# Fitting a minibinder to a Clostridium felsineum recombinase domain-containing protein

This site asks a binder to cover exposed hydrophobic side chains while accommodating the lysines and glutamates around them, which are costly to bury without a partner. The target is a recombinase domain-containing protein from Clostridium felsineum, possibly just one domain of it, and the binder is a 94-residue helical minibinder. All structures and binding changes here come from computational prediction, with nothing measured.

Target sequence: MNVEVLKKQMEEIKNSIKFIQNNKIKAGDSVETIIFKKYLELESTKKVTEYINELGYRKETSNKQGVNERKYITKDISNILKDKNVKVEARLKTYVIKLFNENKRGGFN

Starting binder: SSAPLSPAAQDLIIALLARVAANAEAHIRRLRRRRRARGEDDDDDDDADDEAYRQAKRQTKRAARRSGVLSDDEEDELDLMLRVQFKRVRRRLA

Predicted complex (target, then binder):
Amino acid sequence: MNVEVLKKQMEEIKNSIKFIQNNKIKAGDSVETIIFKKYLELESTKKVTEYINELGYRKETSNKQGVNERKYITKDISNILKDKNVKVEARLKTYVIKLFNENKRGGFN
Amino acid sequence: SSAPLSPAAQDLIIALLARVAANAEAHIRRLRRRRRARGEDDDDDDDADDEAYRQAKRQTKRAARRSGVLSDDEEDELDLMLRVQFKRVRRRLA
């Protein structure tokens, strides 16, 4: 790989870092926004699942007997990251959905 | 800080990014061979990915520290760059 290609890659990496830094989790973020921002950082549905459960978030479940809660599983995170209608800021949503799809194509989550 | 990199820091970071790219490529080739041999994806792939990245990061950070070229802020930025580079190469080889 020649030096000019590496210099271009370095600039692309710097731009990616700026985007990540501009999308840090902040107070008031919804759980869906937190999932998207953390996936941007970690690029692992397993690690994002662990992170949000550790923070105390739980997925609400409903049945005939009432409302219950459970921990998130990796599939829940994948479903959220596929959902084009999820309520997340548009630029972040578009970027992260594309990122997730690229990772999944390579056999990574 | 957004201070420009010195020529020495830029040259070093370029070399370290090339090293991490090579490590990521080797990891992906090993992973593909394993998947072909088993015929299935494995939950252990995340652990293998983490270990490959940790090894690549340790090697590149040792080289950076031996050089003495990078400031503390530049070393922090390098950490982000190494992680982004590893993931980008992984995606590209998909």

Binder helices 1 and 3 cover target Leu6, Met10, Ile13 and Ile17. Helix 3 also reaches target Glu43 and Glu102, while helix 2 meets target Lys47 and Phe108. Residues belong to the binder unless labelled as the target's, and each mutant is compared with its parent, the best design so far.

## The polar rim and the hydrophobic face

The first mutant combines Asp46 to Glu in helix 2 with Val69 to Ile in a loop. Asp46 grazes target Ser44 and Lys46, while Val69 has no lasting contact. Predicted binding is essentially unchanged, so the parent stays. The longer Glu46 hydrogen-bonds to target Ser44 and pairs with target Lys47, but helix 1 loses contacts with target Gly107 and Phe108, perhaps cancelling the gain.

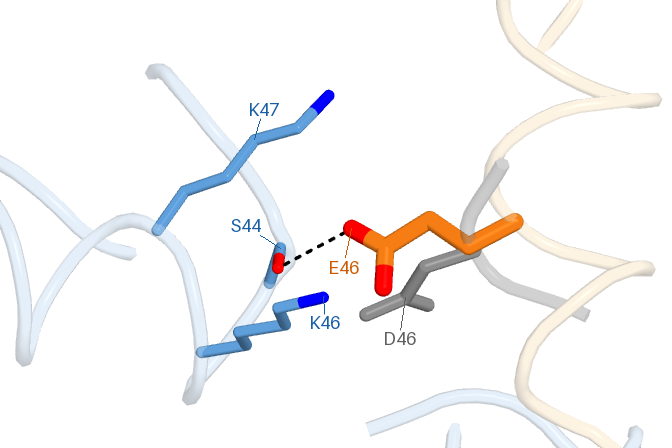
Asp46 to Glu beside target Ser44, Lys46 and Lys47, with the old side chain gray, the new one orange and target residues blue. Only one of the repeated predictions is pictured each time, with dashes for its possible hydrogen bonds; a bond that most other predictions lack is treated as absent in the text.

Ala18 to Lys and Gln85 to Asp change residues resting on target Leu6 and Ile13, respectively. This mutant is a far poorer predicted binder, with no reliable placement on the target. Both swaps put charge against hydrophobic surface, so either could be responsible.

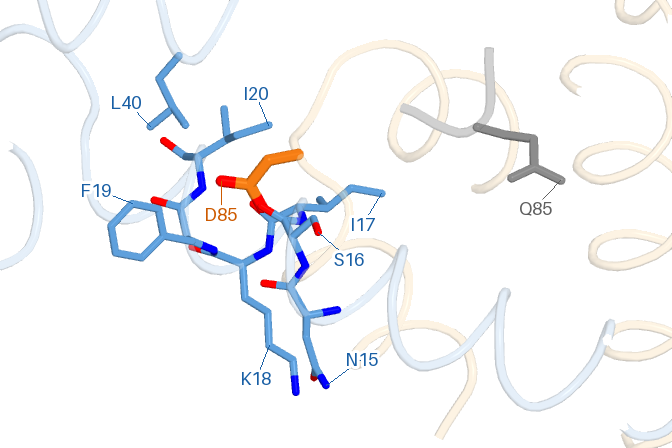
Gln85 to Asp overlaid on the parent's pose, with target residues including Ser16, Ile17 and Ile20.

Asp46 to Glu returns at the edge of target Ser44 and Lys46, now with Leu12 to Ile and Gln59 to Glu at noncontacting positions. The modelled interface is about as good as the parent's, and the swaps are dropped. Glu46 again bonds to target Ser44, and helix 1 again loses contacts with target Gly107 and Phe108.

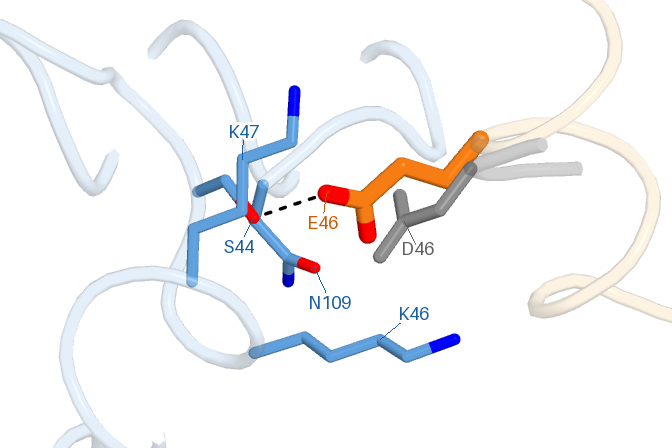
Asp46 to Glu with target Ser44, Lys46, Lys47 and Asn109.

## Along helix 3

Glu77 to Val comes paired with Arg91 to Ser. Glu77 only brushes target Lys14, whereas Arg91 forms salt bridges with target Glu43 and Glu102 and lies against target Leu99 and Asn103. The pair is predicted to destabilize the complex severely, leaving no dependable pose. Serine has neither arginine's reach nor its charge, making it the likelier cause.

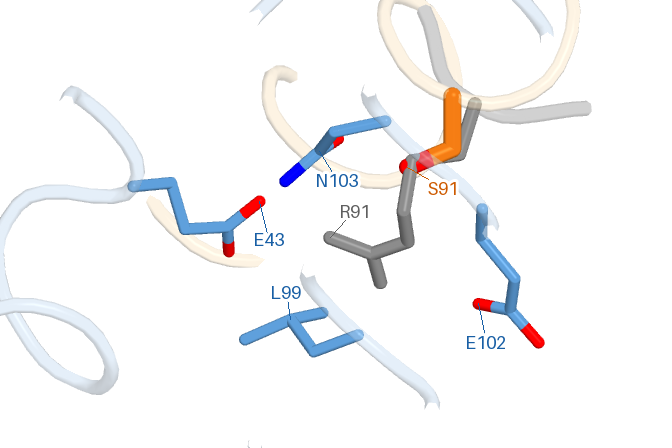
Arg91 to Ser on the parent's pose, with target Glu43, Leu99, Glu102 and Asn103.

The same Arg91 to Ser swap next joins Ile28 to Val and Leu80 to Phe. Ile28 touches target Phe108, and Leu80 touches target Ile17. Again a much weaker binder is expected, and its position is uncertain. The shared loss of Arg91 strengthens that suspicion, though neither mutant isolates it.

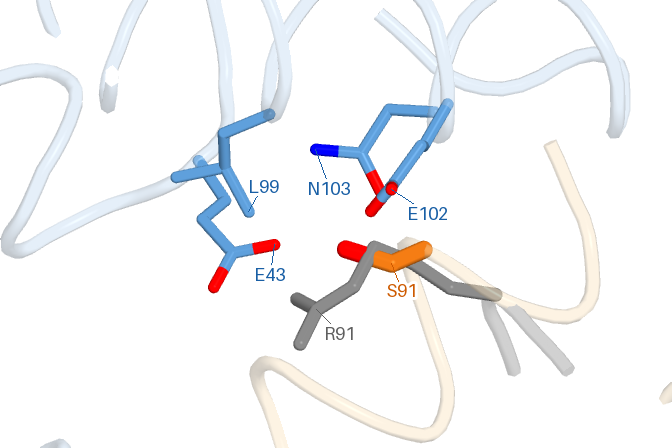
Arg91 to Ser superimposed on the parent, facing target Glu43, Leu99, Glu102 and Asn103.

Another mutant takes Met81 to Glu and Arg83 to His. Met81 spans target Ile13, Lys14 and Ile17, and Arg83 hydrogen-bonds to the backbone of target Glu41. The modelled interface deteriorates sharply, and no convincing complex emerges. Burying a carboxylate between isoleucines is probably expensive, and histidine may fall short of the backbone.

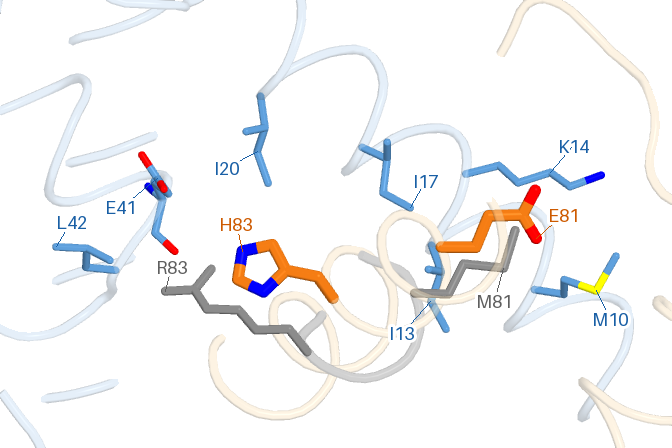
Met81 to Glu and Arg83 to His on the parent's pose, with target Ile13, Lys14, Ile17 and Glu41.

Ala18 to Phe alters the contact with target Leu6, while Arg88 to Pro replaces a residue that pairs with target Glu12 and leans on target Ile13. Predicted binding is greatly reduced, with no trustworthy pose. Proline removes the charge and probably distorts helix 3, although crowding by phenylalanine may contribute.

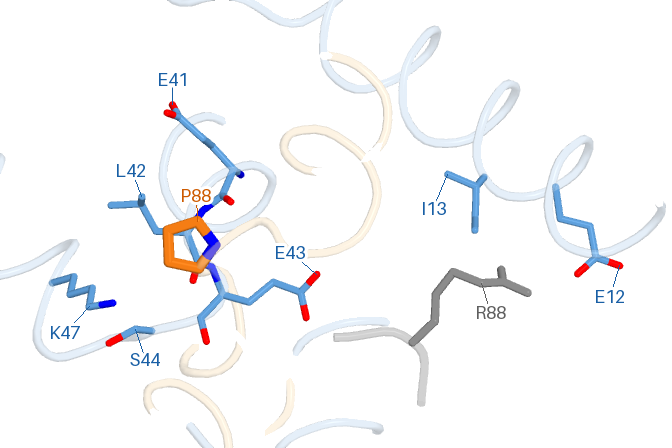
Arg88 to Pro overlaid on the parent's pose, with target residues including Glu12, Ile13 and Glu43.

Ala3 to Val changes a loop residue with no steady contact, and Glu77 to Met changes one that skims target Lys14. The result is a poorer predicted binder. Met77 only grazes target Ile17, and although Lys87 gains a backbone hydrogen bond to target Glu41, helix 1 loses contacts with target Gly107 and Phe108. Removing an acid near a lysine may also cost some attraction.

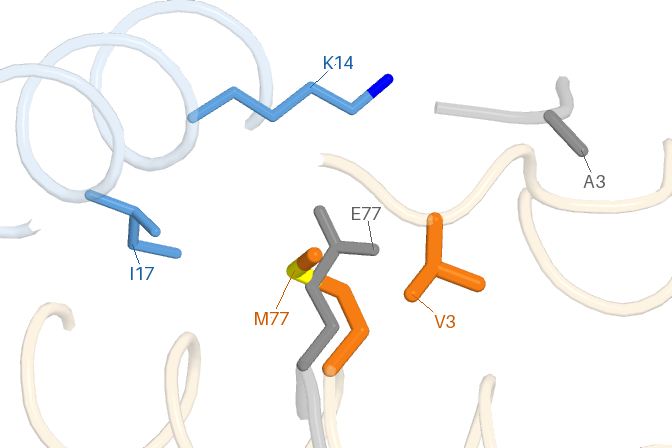
Glu77 to Met and Ala3 to Val, with target Lys14 and Ile17.

Next come Leu5 to Gln, Asp49 to Phe and Gln85 to Met. Leu5 lightly touches target Met10 and Lys14, Asp49 lies against target Phe108, and Gln85 sits on target Ile13. This combination is expected to bind far more weakly. Without a reliable pose, the contacts cannot say which swap matters.

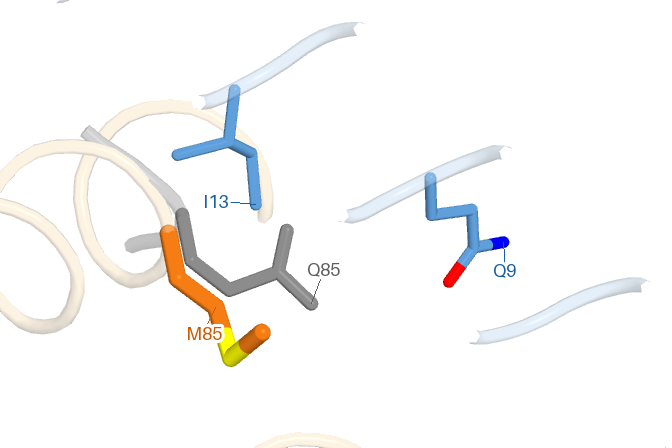
Gln85 to Met beside target Gln9 and Ile13.

Met81 to Ile and Arg83 to Ile revisit the packing on target Ile13, Lys14 and Ile17 and the bond to target Glu41. Predicted binding is reduced, so the starting design remains the parent. Ile81 touches target Met10 and Ile13 but misses target Lys14 and Ile17, and Ile83 has no steady partner. Flexible methionine may fit this surface better than branched isoleucine, but the loss of Arg83 confounds the comparison.

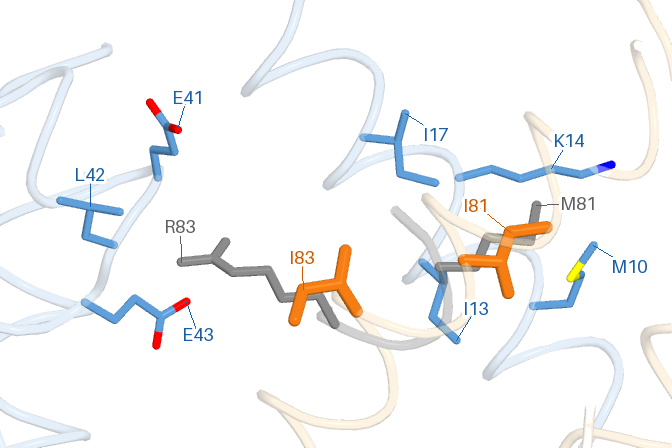
Met81 to Ile and Arg83 to Ile, with target Met10, Ile13, Ile17 and Glu41 among those drawn.

## Around target Glu43 and Ile13

Ser2 to Leu and Asp72 to Pro, both at noncontacting positions, accompany Lys87 to Leu, where the lysine rests against target Glu43. The modelled interface improves, and this mutant becomes the parent. Leu87 keeps that packing, and Arg90 gains a hydrogen bond to the backbone of target Glu43. Lys87 makes no salt bridge in the starting model, so a hydrocarbon side chain may suffice, though any of the three swaps could contribute.

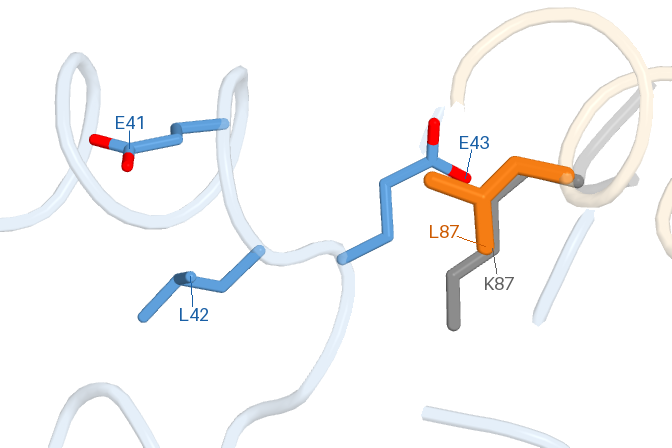
Lys87 to Leu beside target Glu41, Leu42 and Glu43.

On this parent, Met81 to Glu is paired with Gln85 to Asn. Met81 covers target Met10, Ile13, Lys14 and Ile17, and Gln85 also touches target Ile13. The swaps are predicted to destabilize the complex greatly, and no clear binding mode remains. As before, charge at position 81 seems ill suited to its nonpolar surroundings.

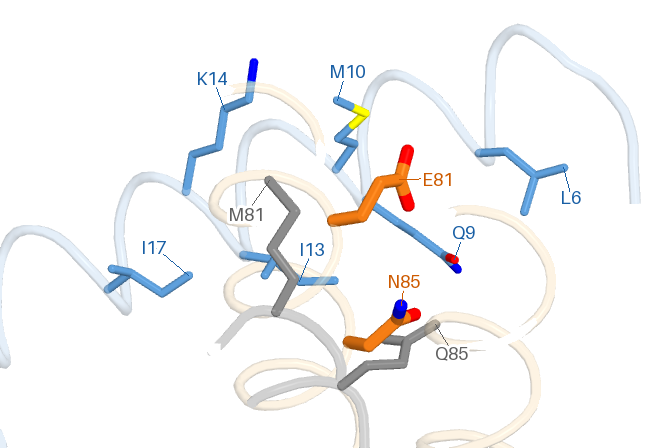
Met81 to Glu and Gln85 to Asn on the parent's pose, with target Met10, Ile13, Lys14 and Ile17.

Asp46 to Glu, near target Ser44 and Lys46, now comes with Leu80 to Glu and Gln85 to Leu, whose original side chains contact target Ile17 and Ile13, respectively. The mutant is a much poorer predicted binder and cannot be placed with confidence. Since Glu46 is tolerated in earlier mutants, suspicion falls on the helix 3 swaps.

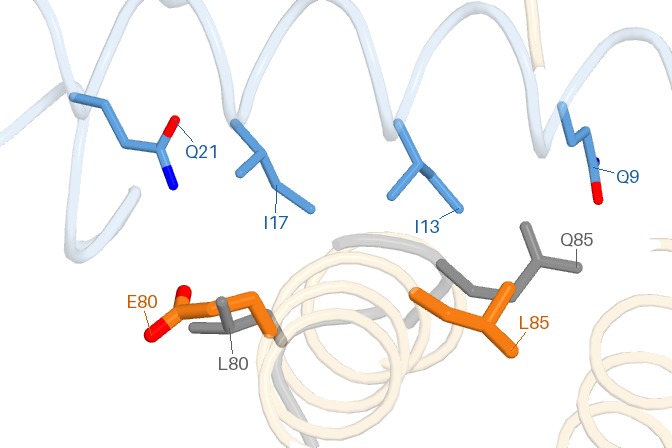
Gln85 to Leu and Leu80 to Glu with target Gln9, Ile13, Ile17 and Gln21.

Ala15 to Leu, at a helix 1 position without steady contact, is then combined with Asp46 to Glu at the same polar rim. A stronger binder is expected, and both swaps are carried forward. Glu46 hydrogen-bonds to target Ser44 and Leu2 settles onto target Ile17, while Leu15 stays out of contact. The same hydrogen bond brings no net gain in earlier mutants, so an indirect effect of Leu15 or the changed parent may matter.

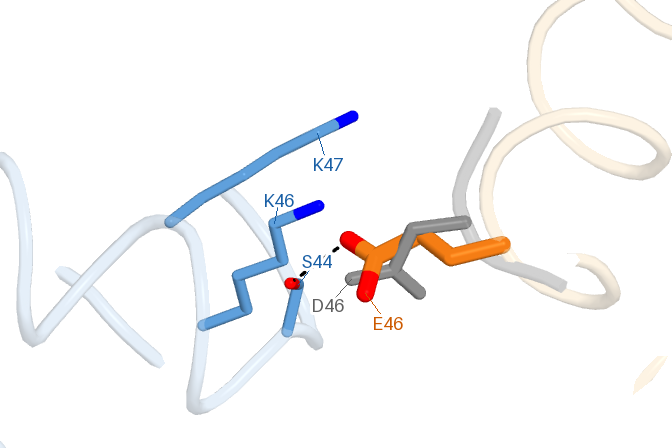
Asp46 to Glu near target Ser44, Lys46 and Lys47.

Leu87 to Ile and Arg91 to Met both change neighbours of target Glu43, with Arg91 also engaging target Leu99, Glu102 and Asn103. Predicted binding falls steeply, and the pose becomes unreliable. Methionine is long but uncharged, which, alongside the serine mutants, suggests that the salt bridges matter. Isoleucine's lower helix propensity could add to the loss.

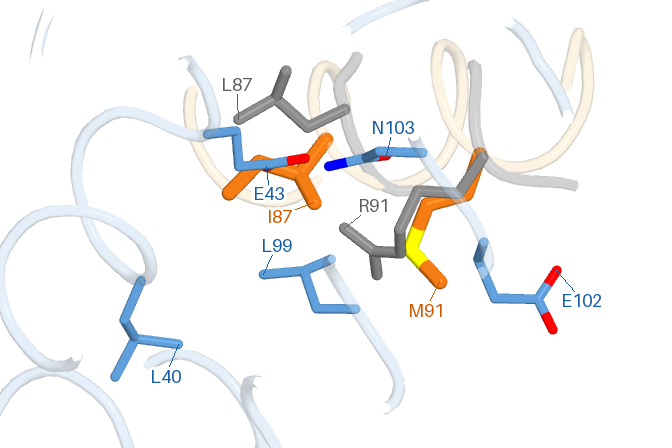
Arg91 to Met and Leu87 to Ile with target Leu40, Glu43, Leu99, Glu102 and Asn103.

## Helix 1 and the flanks of the site

In helix 1, Gln10 to Glu changes a residue lying on target Met10, and His27 to Asp changes one with no regular partner. Predicted binding is improved, making this the parent. Glu10 keeps the packing and adds a salt bridge to target Lys14. Ala18 gains contact with target Leu6, although helix 1 loses some packing on target Ile13 and Phe108. Adding a complementary charge without changing shape is a plausible explanation, but Asp27 is not tested separately.

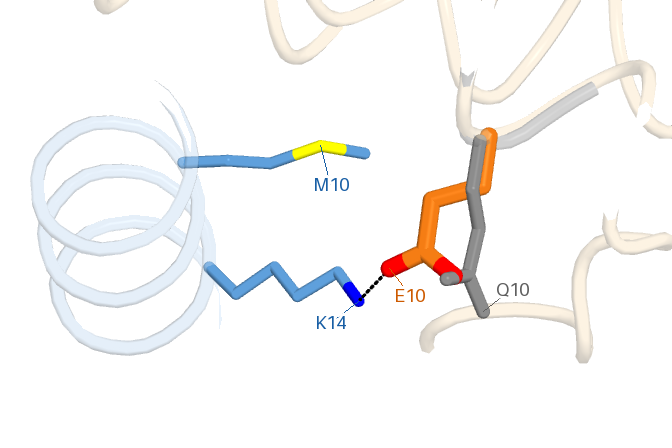
Gln10 to Glu with target Met10 and Lys14.

Gln85 to Leu, over target Ile13, reappears with Ala3 to Val and Asp42 to Glu, neither at a contact position. The modelled interface deteriorates badly. Leu85 still touches target Ile13, but Arg88 shifts its packing from there to target Glu12, and helix 1 loses contacts with target Leu6 and Met10. Leucine may disturb the neighbouring fit, though its companions cannot be cleared.

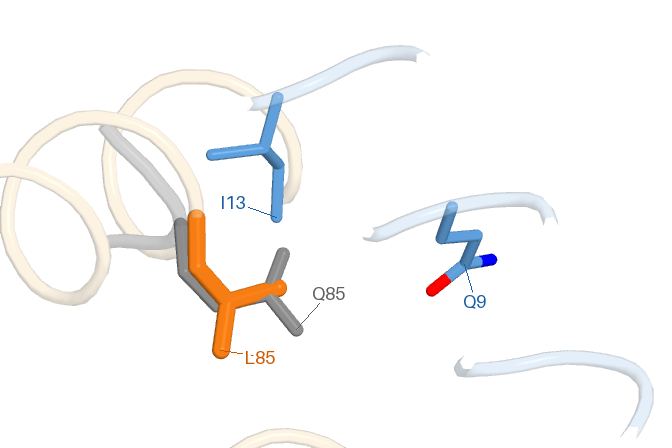
Gln85 to Leu beside target Gln9 and Ile13.

Asp11 to Ile and Asp42 to Glu replace two residues with no persistent target contact. The mutant is expected to be a weaker binder and is set aside. Neither new side chain engages the target, so the contacts leave this unexplained.

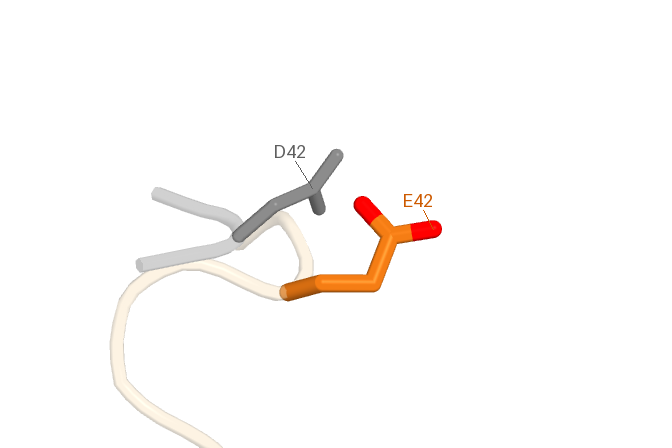
Asp42 to Glu, with no target residue near enough to draw.

Leu5 to Glu changes a loop residue that brushes target Met10, while Arg90 to Glu replaces one that bonds to the backbone of target Glu43 and rests on target Phe108. Together they are predicted to destabilize the complex heavily, with no credible pose. Glutamate cannot donate arginine's hydrogen bond and may be repelled by target Glu43, though Glu5 could also hurt.

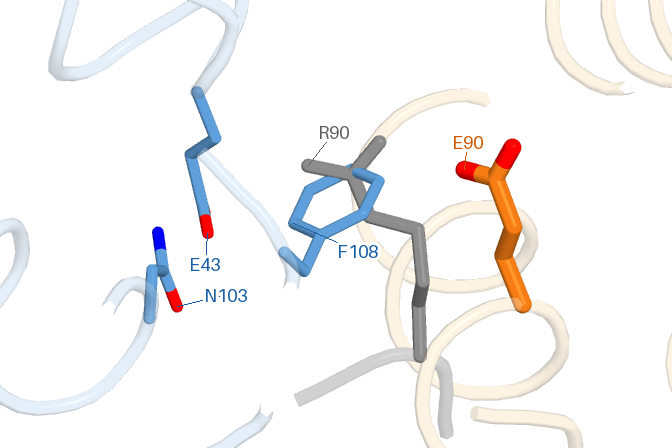
Arg90 to Glu with target Glu43, Asn103 and Phe108.

## The interface as a whole

The best design is the parent that gained Glu10 and Asp27, and it is a far better predicted binder than the start. It carries Ser2 to Leu, Gln10 to Glu, Ala15 to Leu, His27 to Asp, Asp46 to Glu, Asp72 to Pro and Lys87 to Leu.

Final binder: SLAPLSPAAEDLIILLLARVAANAEADIRRLRRRRRARGEDDDDDEDADDEAYRQAKRQTKRAARRSGVLSPDEEDELDLMLRVQFLRVRRRLA

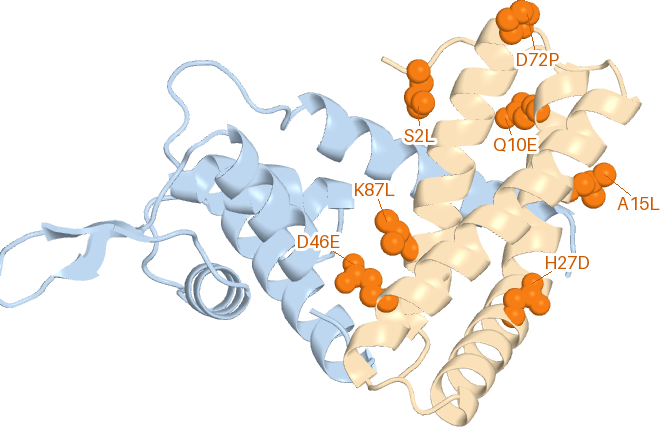
The final complex, with the target pale blue, the binder pale orange and side chains that differ from the start as orange spheres.

The predictions favor nonpolar cover for target Leu6, Met10, Ile13 and Ile17, supplied by binder Ile13, Ile14, Ala18, Leu80, Met81 and Val84, with Leu2 at the edge. Around this they favor matched charges: Glu10 for target Lys14, Asp50 for target Lys47, Arg88 for target Glu12, and Arg91 for target Glu43 and Glu102. The target's Glu43 and Ser44 loop suits packing from Leu87 and hydrogen bonds from Arg90 and Glu46.

Because the swaps come in groups, each preference is an inference. The predictions argue against charges at positions 18, 80 and 81, proline at 88, an acid at 90 and a neutral residue at 91. They also favor keeping Gln85: every mutant that replaces it, even with a hydrophobic side chain, is a far poorer predicted binder.